Biochemist: The target is the transcriptional regulator CtsR from Staphylococcus aureus: MHNMSDIIEQYIKRLFEESNEDVVEIQRANIAQRFDCVPSQLNYVIKTRFTNEHGYEIESKRGGGGYIRITKIENKDATGYINHLLQLIGPSISQQQAYYIIDGLLDKMLINEREAKMIQAVIDRETLSMDMVSRDIIRANILKRLLPVINYY

The starting design is a 63-residue minibinder: VTIEDLRELHRAFAEMFANGEKISEAEIKLLFAWMSELEDADGEYAEEIDAIYEFLADYEDSQ

Where do they meet?

Structural biologist: All structures and outcomes here are computed predictions, not measurements. The site centres on the target helix carrying Ser40, Asn43, Tyr44 and Lys47. The binder's second helix meets it with Phe32, Ser36 and Glu39. Its third helix surrounds target Tyr44 with Tyr53, Leu56, Ala57 and Glu60, and forms salt bridges to target Lys47, Arg49 and Arg125. Each step is compared with the reference, the best design so far.

Biochemist: His10Arg/Glu21Asp/Leu38Phe changes binder residues in the first helix, a loop and the second helix, none in steady contact with the target. Does it damage the interface?

Structural biologist: Yes, binding is predicted to suffer. The binder no longer has a reliable placement, which the contacts don't explain.

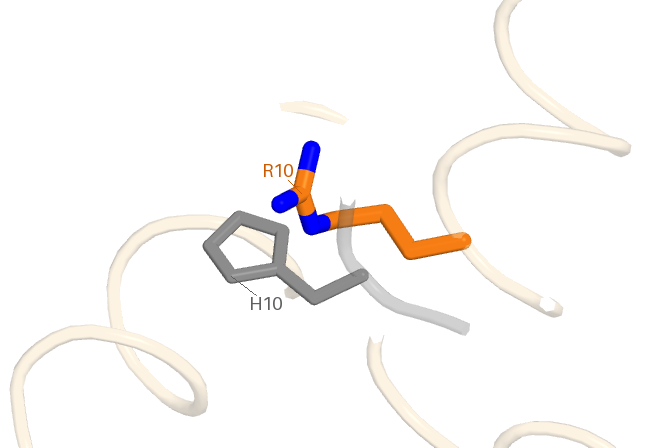
His10Arg is shown with the old side chain gray and the new one orange; target residues, blue elsewhere, are too distant to appear. Dashes in these pictures mark polar contacts in a single prediction; the discussion ignores those that don't recur across predictions.

Biochemist: In the third helix, Ala57 makes a backbone hydrogen bond to target Tyr44. True or false: Ala57Ile weakens binding.

Structural biologist: True, it is predicted to weaken, and no convincing complex forms. A side chain that branches so near the backbone may suit this helical position poorly.

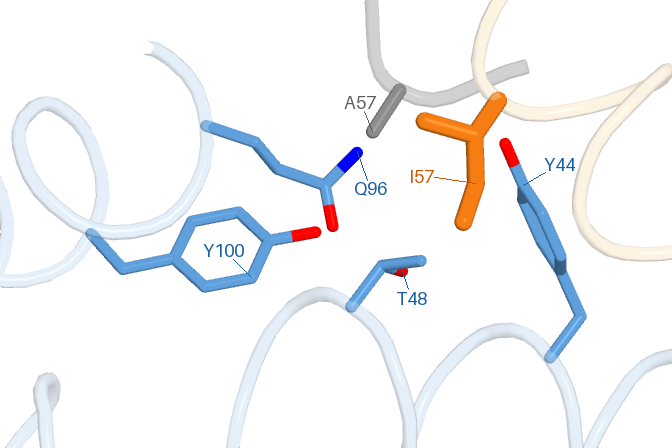
Ala57Ile is shown with target Tyr44, Thr48, Gln96 and Tyr100.

Biochemist: Glu54, on the same helix, rests against target Gln96. Should I expect Glu54Ser to boost binding?

Structural biologist: No, expect no real change. Serine hydrogen-bonds to Gln96, including through the backbone, while binder Tyr53 loses contact with target Asn43. The long acidic side chain seems dispensable.

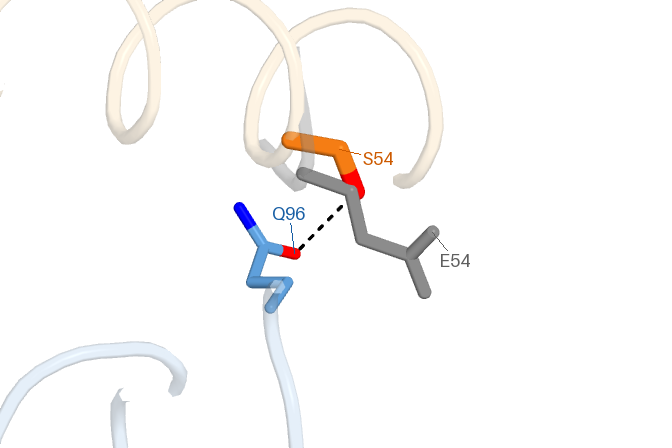
Glu54Ser is shown with target Gln96.

Biochemist: Its neighbour Phe55 has no lasting target contact. Give me a call on Phe55Leu: keep, cut or indifferent?

Structural biologist: Indifferent; predicted binding is flat, probably because leucine doesn't engage the target either. Binder Glu54 gains a hydrogen bond to target Gln96, and binder Tyr53 again leaves target Asn43.

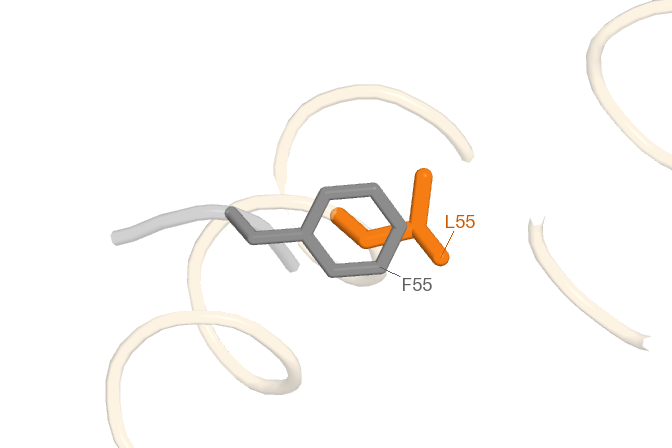
Phe55Leu is shown with no target residue close enough to draw.

Biochemist: Tyr53, in the third helix, lies against target Asn43, Tyr44 and Lys47 and hydrogen-bonds to the backbone of target Ser40. Does Tyr53Phe harm the interface?

Structural biologist: No, predicted binding improves greatly, and this becomes the reference. Phenylalanine keeps the packing and gives up the hydrogen bond. Only the hydroxyl is removed, so burying it probably costs more in lost hydration or fit than its bond repays.

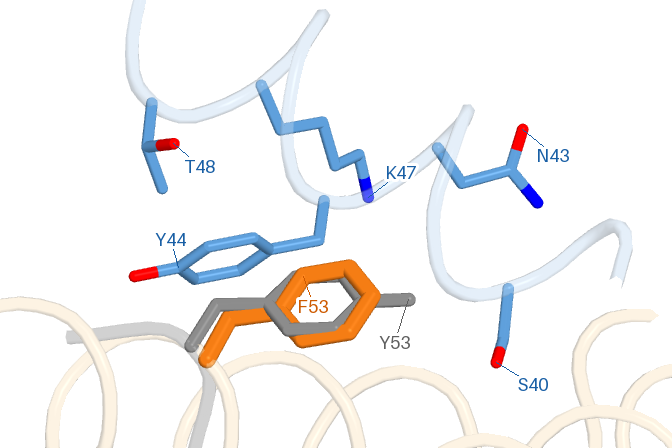
Tyr53Phe is shown with target Ser40, Asn43, Tyr44, Lys47 and Thr48.

Biochemist: In this reference, Asp58, further along that helix, only grazes target Gln96. True or false: Asp58Glu makes a weaker binder.

Structural biologist: False, it is predicted to be slightly stronger, so Glu58 joins the reference. It also just brushes Gln96, leaving the gain unexplained by contacts, though a longer reach toward target Arg125 might help.

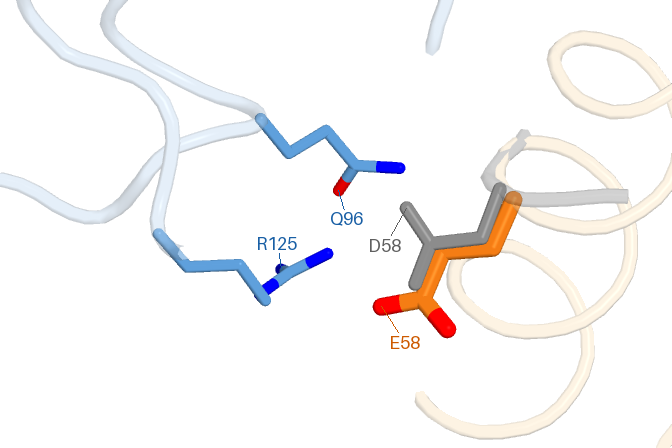
Asp58Glu is shown with target Gln96 and Arg125.

Biochemist: In the second helix, Ser36 touches target Val38 and hydrogen-bonds to target Ser40. In the third, Asp50 pairs with target Lys47, and Leu56 meets target Tyr44 through packing and a backbone hydrogen bond. Should Ser36Gln/Asp50Trp/Leu56Ile boost binding?

Structural biologist: No, expect a steep decline, with no dependable binding arrangement. Crowding at position 36 or losing the salt bridge could be responsible, but this step can't separate the mutations.

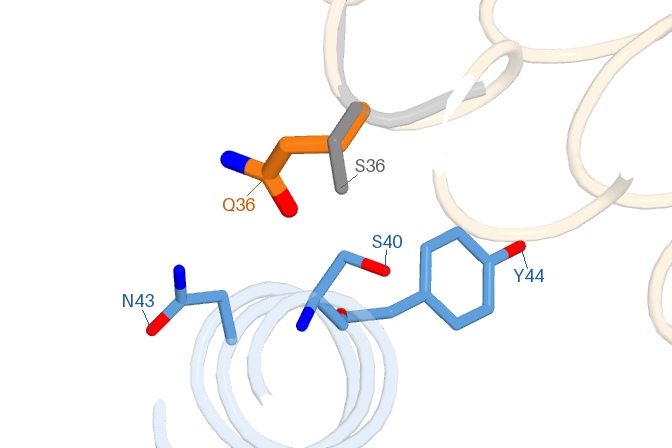
Ser36Gln is shown with target Ser40, Asn43 and Tyr44, the old binder overlaid on the new pose.

Biochemist: Binder Phe53, Leu56 and Ala57 all contact target Tyr44, with Phe53 also covering target Asn43 and Lys47. What's your call on Phe53Leu/Leu56Tyr/Ala57Phe?

Structural biologist: Cut; computed binding worsens sharply, and the binder's position becomes uncertain. Removing one ring and adding two nearby probably spoils the fit around Tyr44, although no single mutation can be blamed.

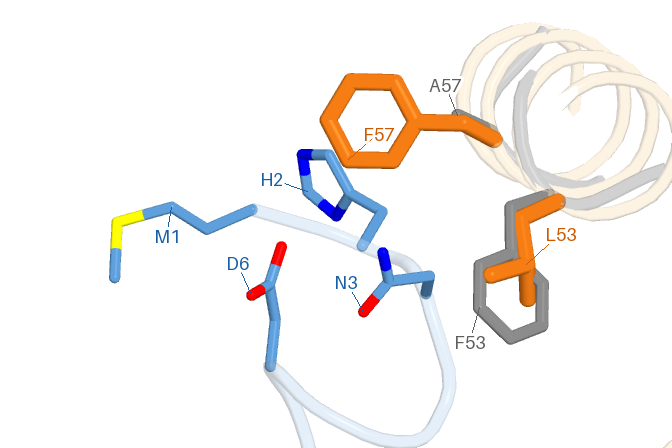
Ala57Phe and Phe53Leu are shown with target Met1, His2, Asn3 and Asp6, the old binder overlaid on the new pose.

Biochemist: Binder Glu54 now only skims target Gln96. Would Glu54Asp damage the interface?

Structural biologist: No, binding is expected to hold, and the reference stays. Asp54 makes a backbone hydrogen bond to Gln96, while binder Glu39 loses contact with target Ser40. As with serine, the side chain here appears to matter little.

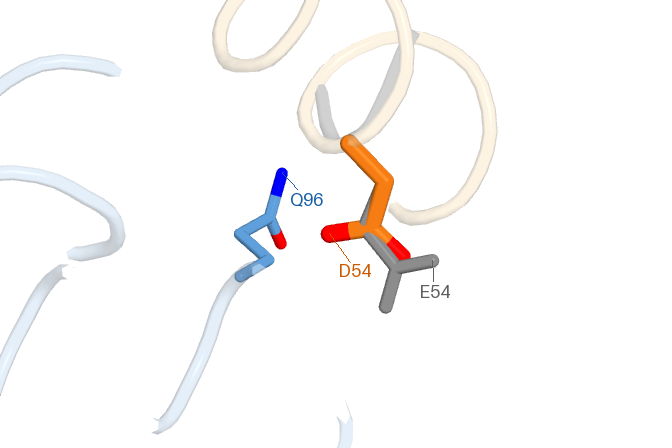
Glu54Asp is shown with target Gln96.

Biochemist: Glu60, late in the third helix, hydrogen-bonds to target Asn3 and Tyr44, lies against that tyrosine and forms a salt bridge with target Arg49. True or false: Glu60Ser weakens binding.

Structural biologist: True, it becomes far weaker in the prediction, with no trustworthy complex. Serine is short and uncharged, so it presumably cannot sustain that network.

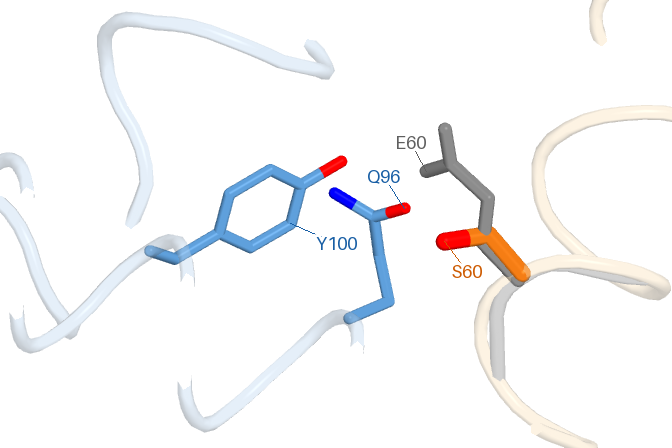
Glu60Ser is shown with target Gln96 and Tyr100, the old binder overlaid on the new pose.

Biochemist: Back to binder Ala57 and its backbone bond to target Tyr44. Should I expect a boost from Ala57Ser?

Structural biologist: No, expect about the same binding, so alanine stays. Serine keeps the bond and touches target Thr48, probably being small enough to fit. Elsewhere, binder Glu39 leaves target Ser40, and binder Asp61 meets target Tyr99 but approaches the like charge of target Asp103.

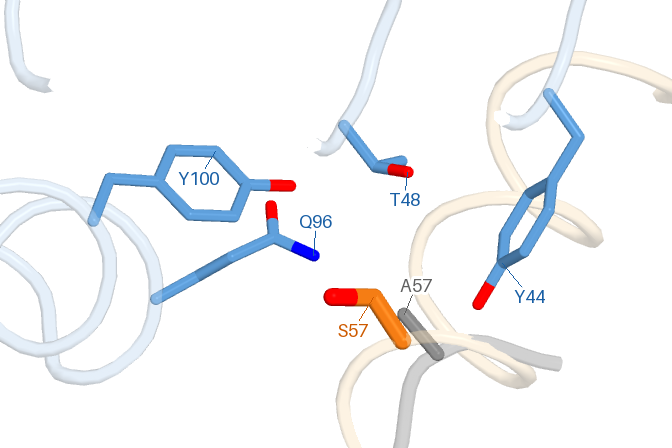
Ala57Ser is shown with target Tyr44, Thr48, Gln96 and Tyr100.

Biochemist: Asp40Gly/Ala46Glu/Asp61Arg changes one loop residue and two in the third helix, none steadily touching the target. Keep, cut or indifferent?

Structural biologist: Keep; predicted binding improves, and all three enter the reference. Glu46 forms a salt bridge with target Lys47, while Arg61 pairs with target Asp103 and leans on target Tyr99. Gly40 makes no stable contact, and binder Glu39 loses its packing against target Ser40. Better charge matching is the likely reason, though the individual shares are unknown.

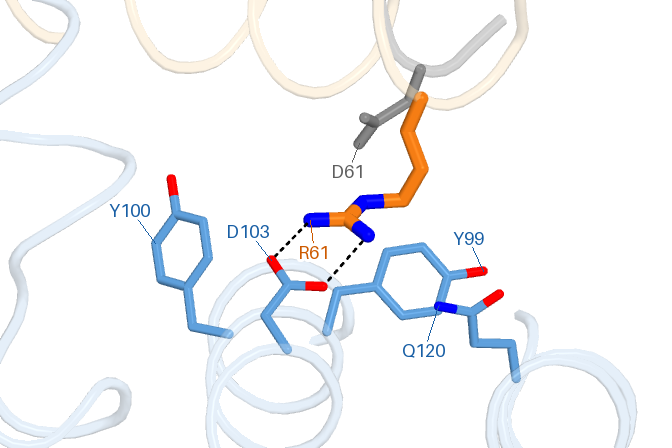
Asp61Arg is shown with target Tyr99, Tyr100, Asp103 and Gln120.

Biochemist: Binder Glu60 still links target Asn3, Tyr44 and Arg49. Does Glu60Trp hurt the interface?

Structural biologist: Yes, modelled binding suffers badly, and the binder finds no clear seat. With both a small and a large replacement faring poorly, the site probably depends on glutamate's charge and reach.

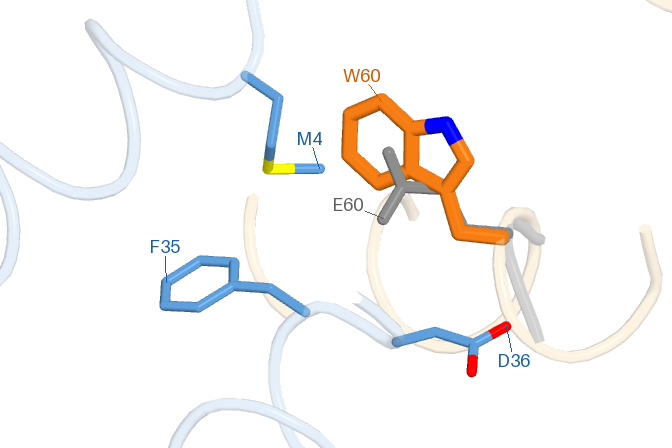
Glu60Trp is shown with target Met4, Phe35 and Asp36, the old binder overlaid on the new pose.

Biochemist: Glu39, in the second helix, hydrogen-bonds to target Asn43. Binder Phe53 covers target Asn43, Tyr44 and Lys47, and binder Ala57 now contacts target Tyr44 and Thr48. True or false: Glu39Gln/Phe53Ser/Ala57Trp weakens binding.

Structural biologist: True, predicted binding falls. Gln39 hardly reaches Asn43, and Ser53 retains only Tyr44. Trp57 keeps alanine's contacts and spreads over target Tyr44, Tyr99, Tyr100 and Asp103, so bulk can be accommodated there. Among other shifts, binder Lys29 gains a salt bridge to target Asp36, while binder Glu46 and Glu58 lose theirs to target Lys47 and Arg125. The new contacts may not repay the lost ring and bridges, but the mutations' effects are entangled.

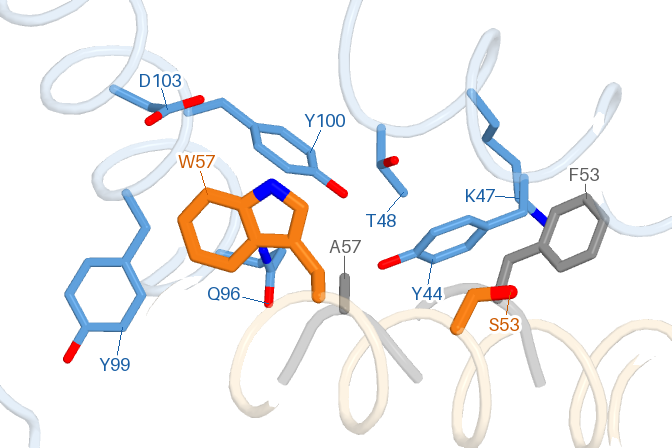
Ala57Trp and Phe53Ser are shown with target Tyr44, Lys47, Thr48, Gln96, Tyr99, Tyr100 and Asp103.

Biochemist: Binder Leu56 sits against target Tyr44 and makes a backbone hydrogen bond to it. Should Leu56Ile alone boost binding?

Structural biologist: No, expect a slight decline. Isoleucine keeps the packing but loses the bond, perhaps because its branching nudges the helix. Binder Glu46 also loses target Lys47, although binder Glu54 gains contacts with target Gln96 and Arg125, and binder Ala57 settles against Tyr44. So mild a loss suggests this mutation alone doesn't explain Ser36Gln/Asp50Trp/Leu56Ile.

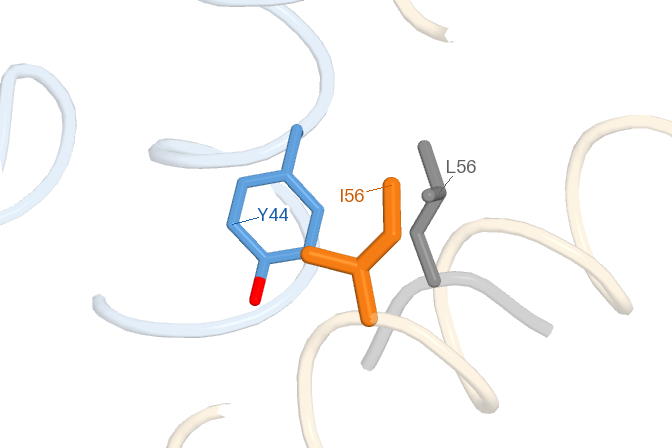
Leu56Ile is shown with target Tyr44.

Biochemist: Which design comes out best overall?

Structural biologist: The one carrying Asp40Gly/Ala46Glu/Tyr53Phe/Asp58Glu/Asp61Arg, which has a confidently modelled interface and is predicted to bind far better than the start: VTIEDLRELHRAFAEMFANGEKISEAEIKLLFAWMSELEGADGEYEEEIDAIFEFLAEYERSQ

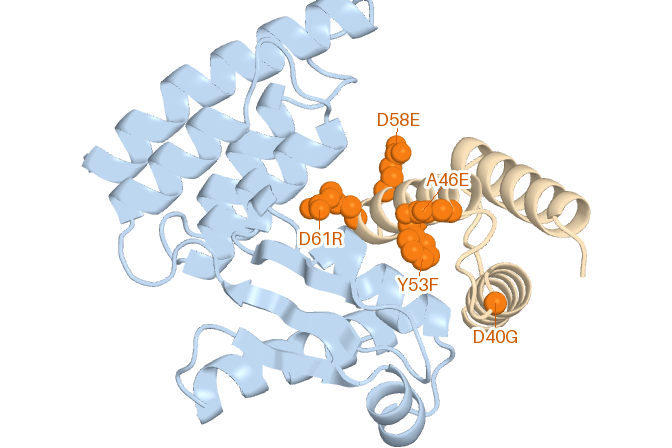
The final complex is shown with the target pale blue, the binder pale orange and side chains that differ from the start as orange spheres.

Biochemist: So what does this target want from a binder?

Structural biologist: The predictions favor close packing around target Tyr44, bordered by complementary charges. The clearest preferences are phenylalanine over tyrosine at binder position 53, and glutamate at 60 to reach target Asn3, Tyr44 and Arg49. Leucine has a slight edge over isoleucine at 56, as does glutamate over aspartate at 58, and alanine or serine suits 57.

Acidic residues at binder positions 46 and 50 facing target Lys47, and arginine at 61 facing target Asp103, look favorable, though that evidence comes from combined mutations. Binder Phe32, Ser36 and Glu39 cover the area around target Ser40 and Asn43, while positions 54 and 55 tolerate the substitutions tried. The predictions argue against replacing Glu60, placing isoleucine at 57 and, less certainly, removing the ring at 53.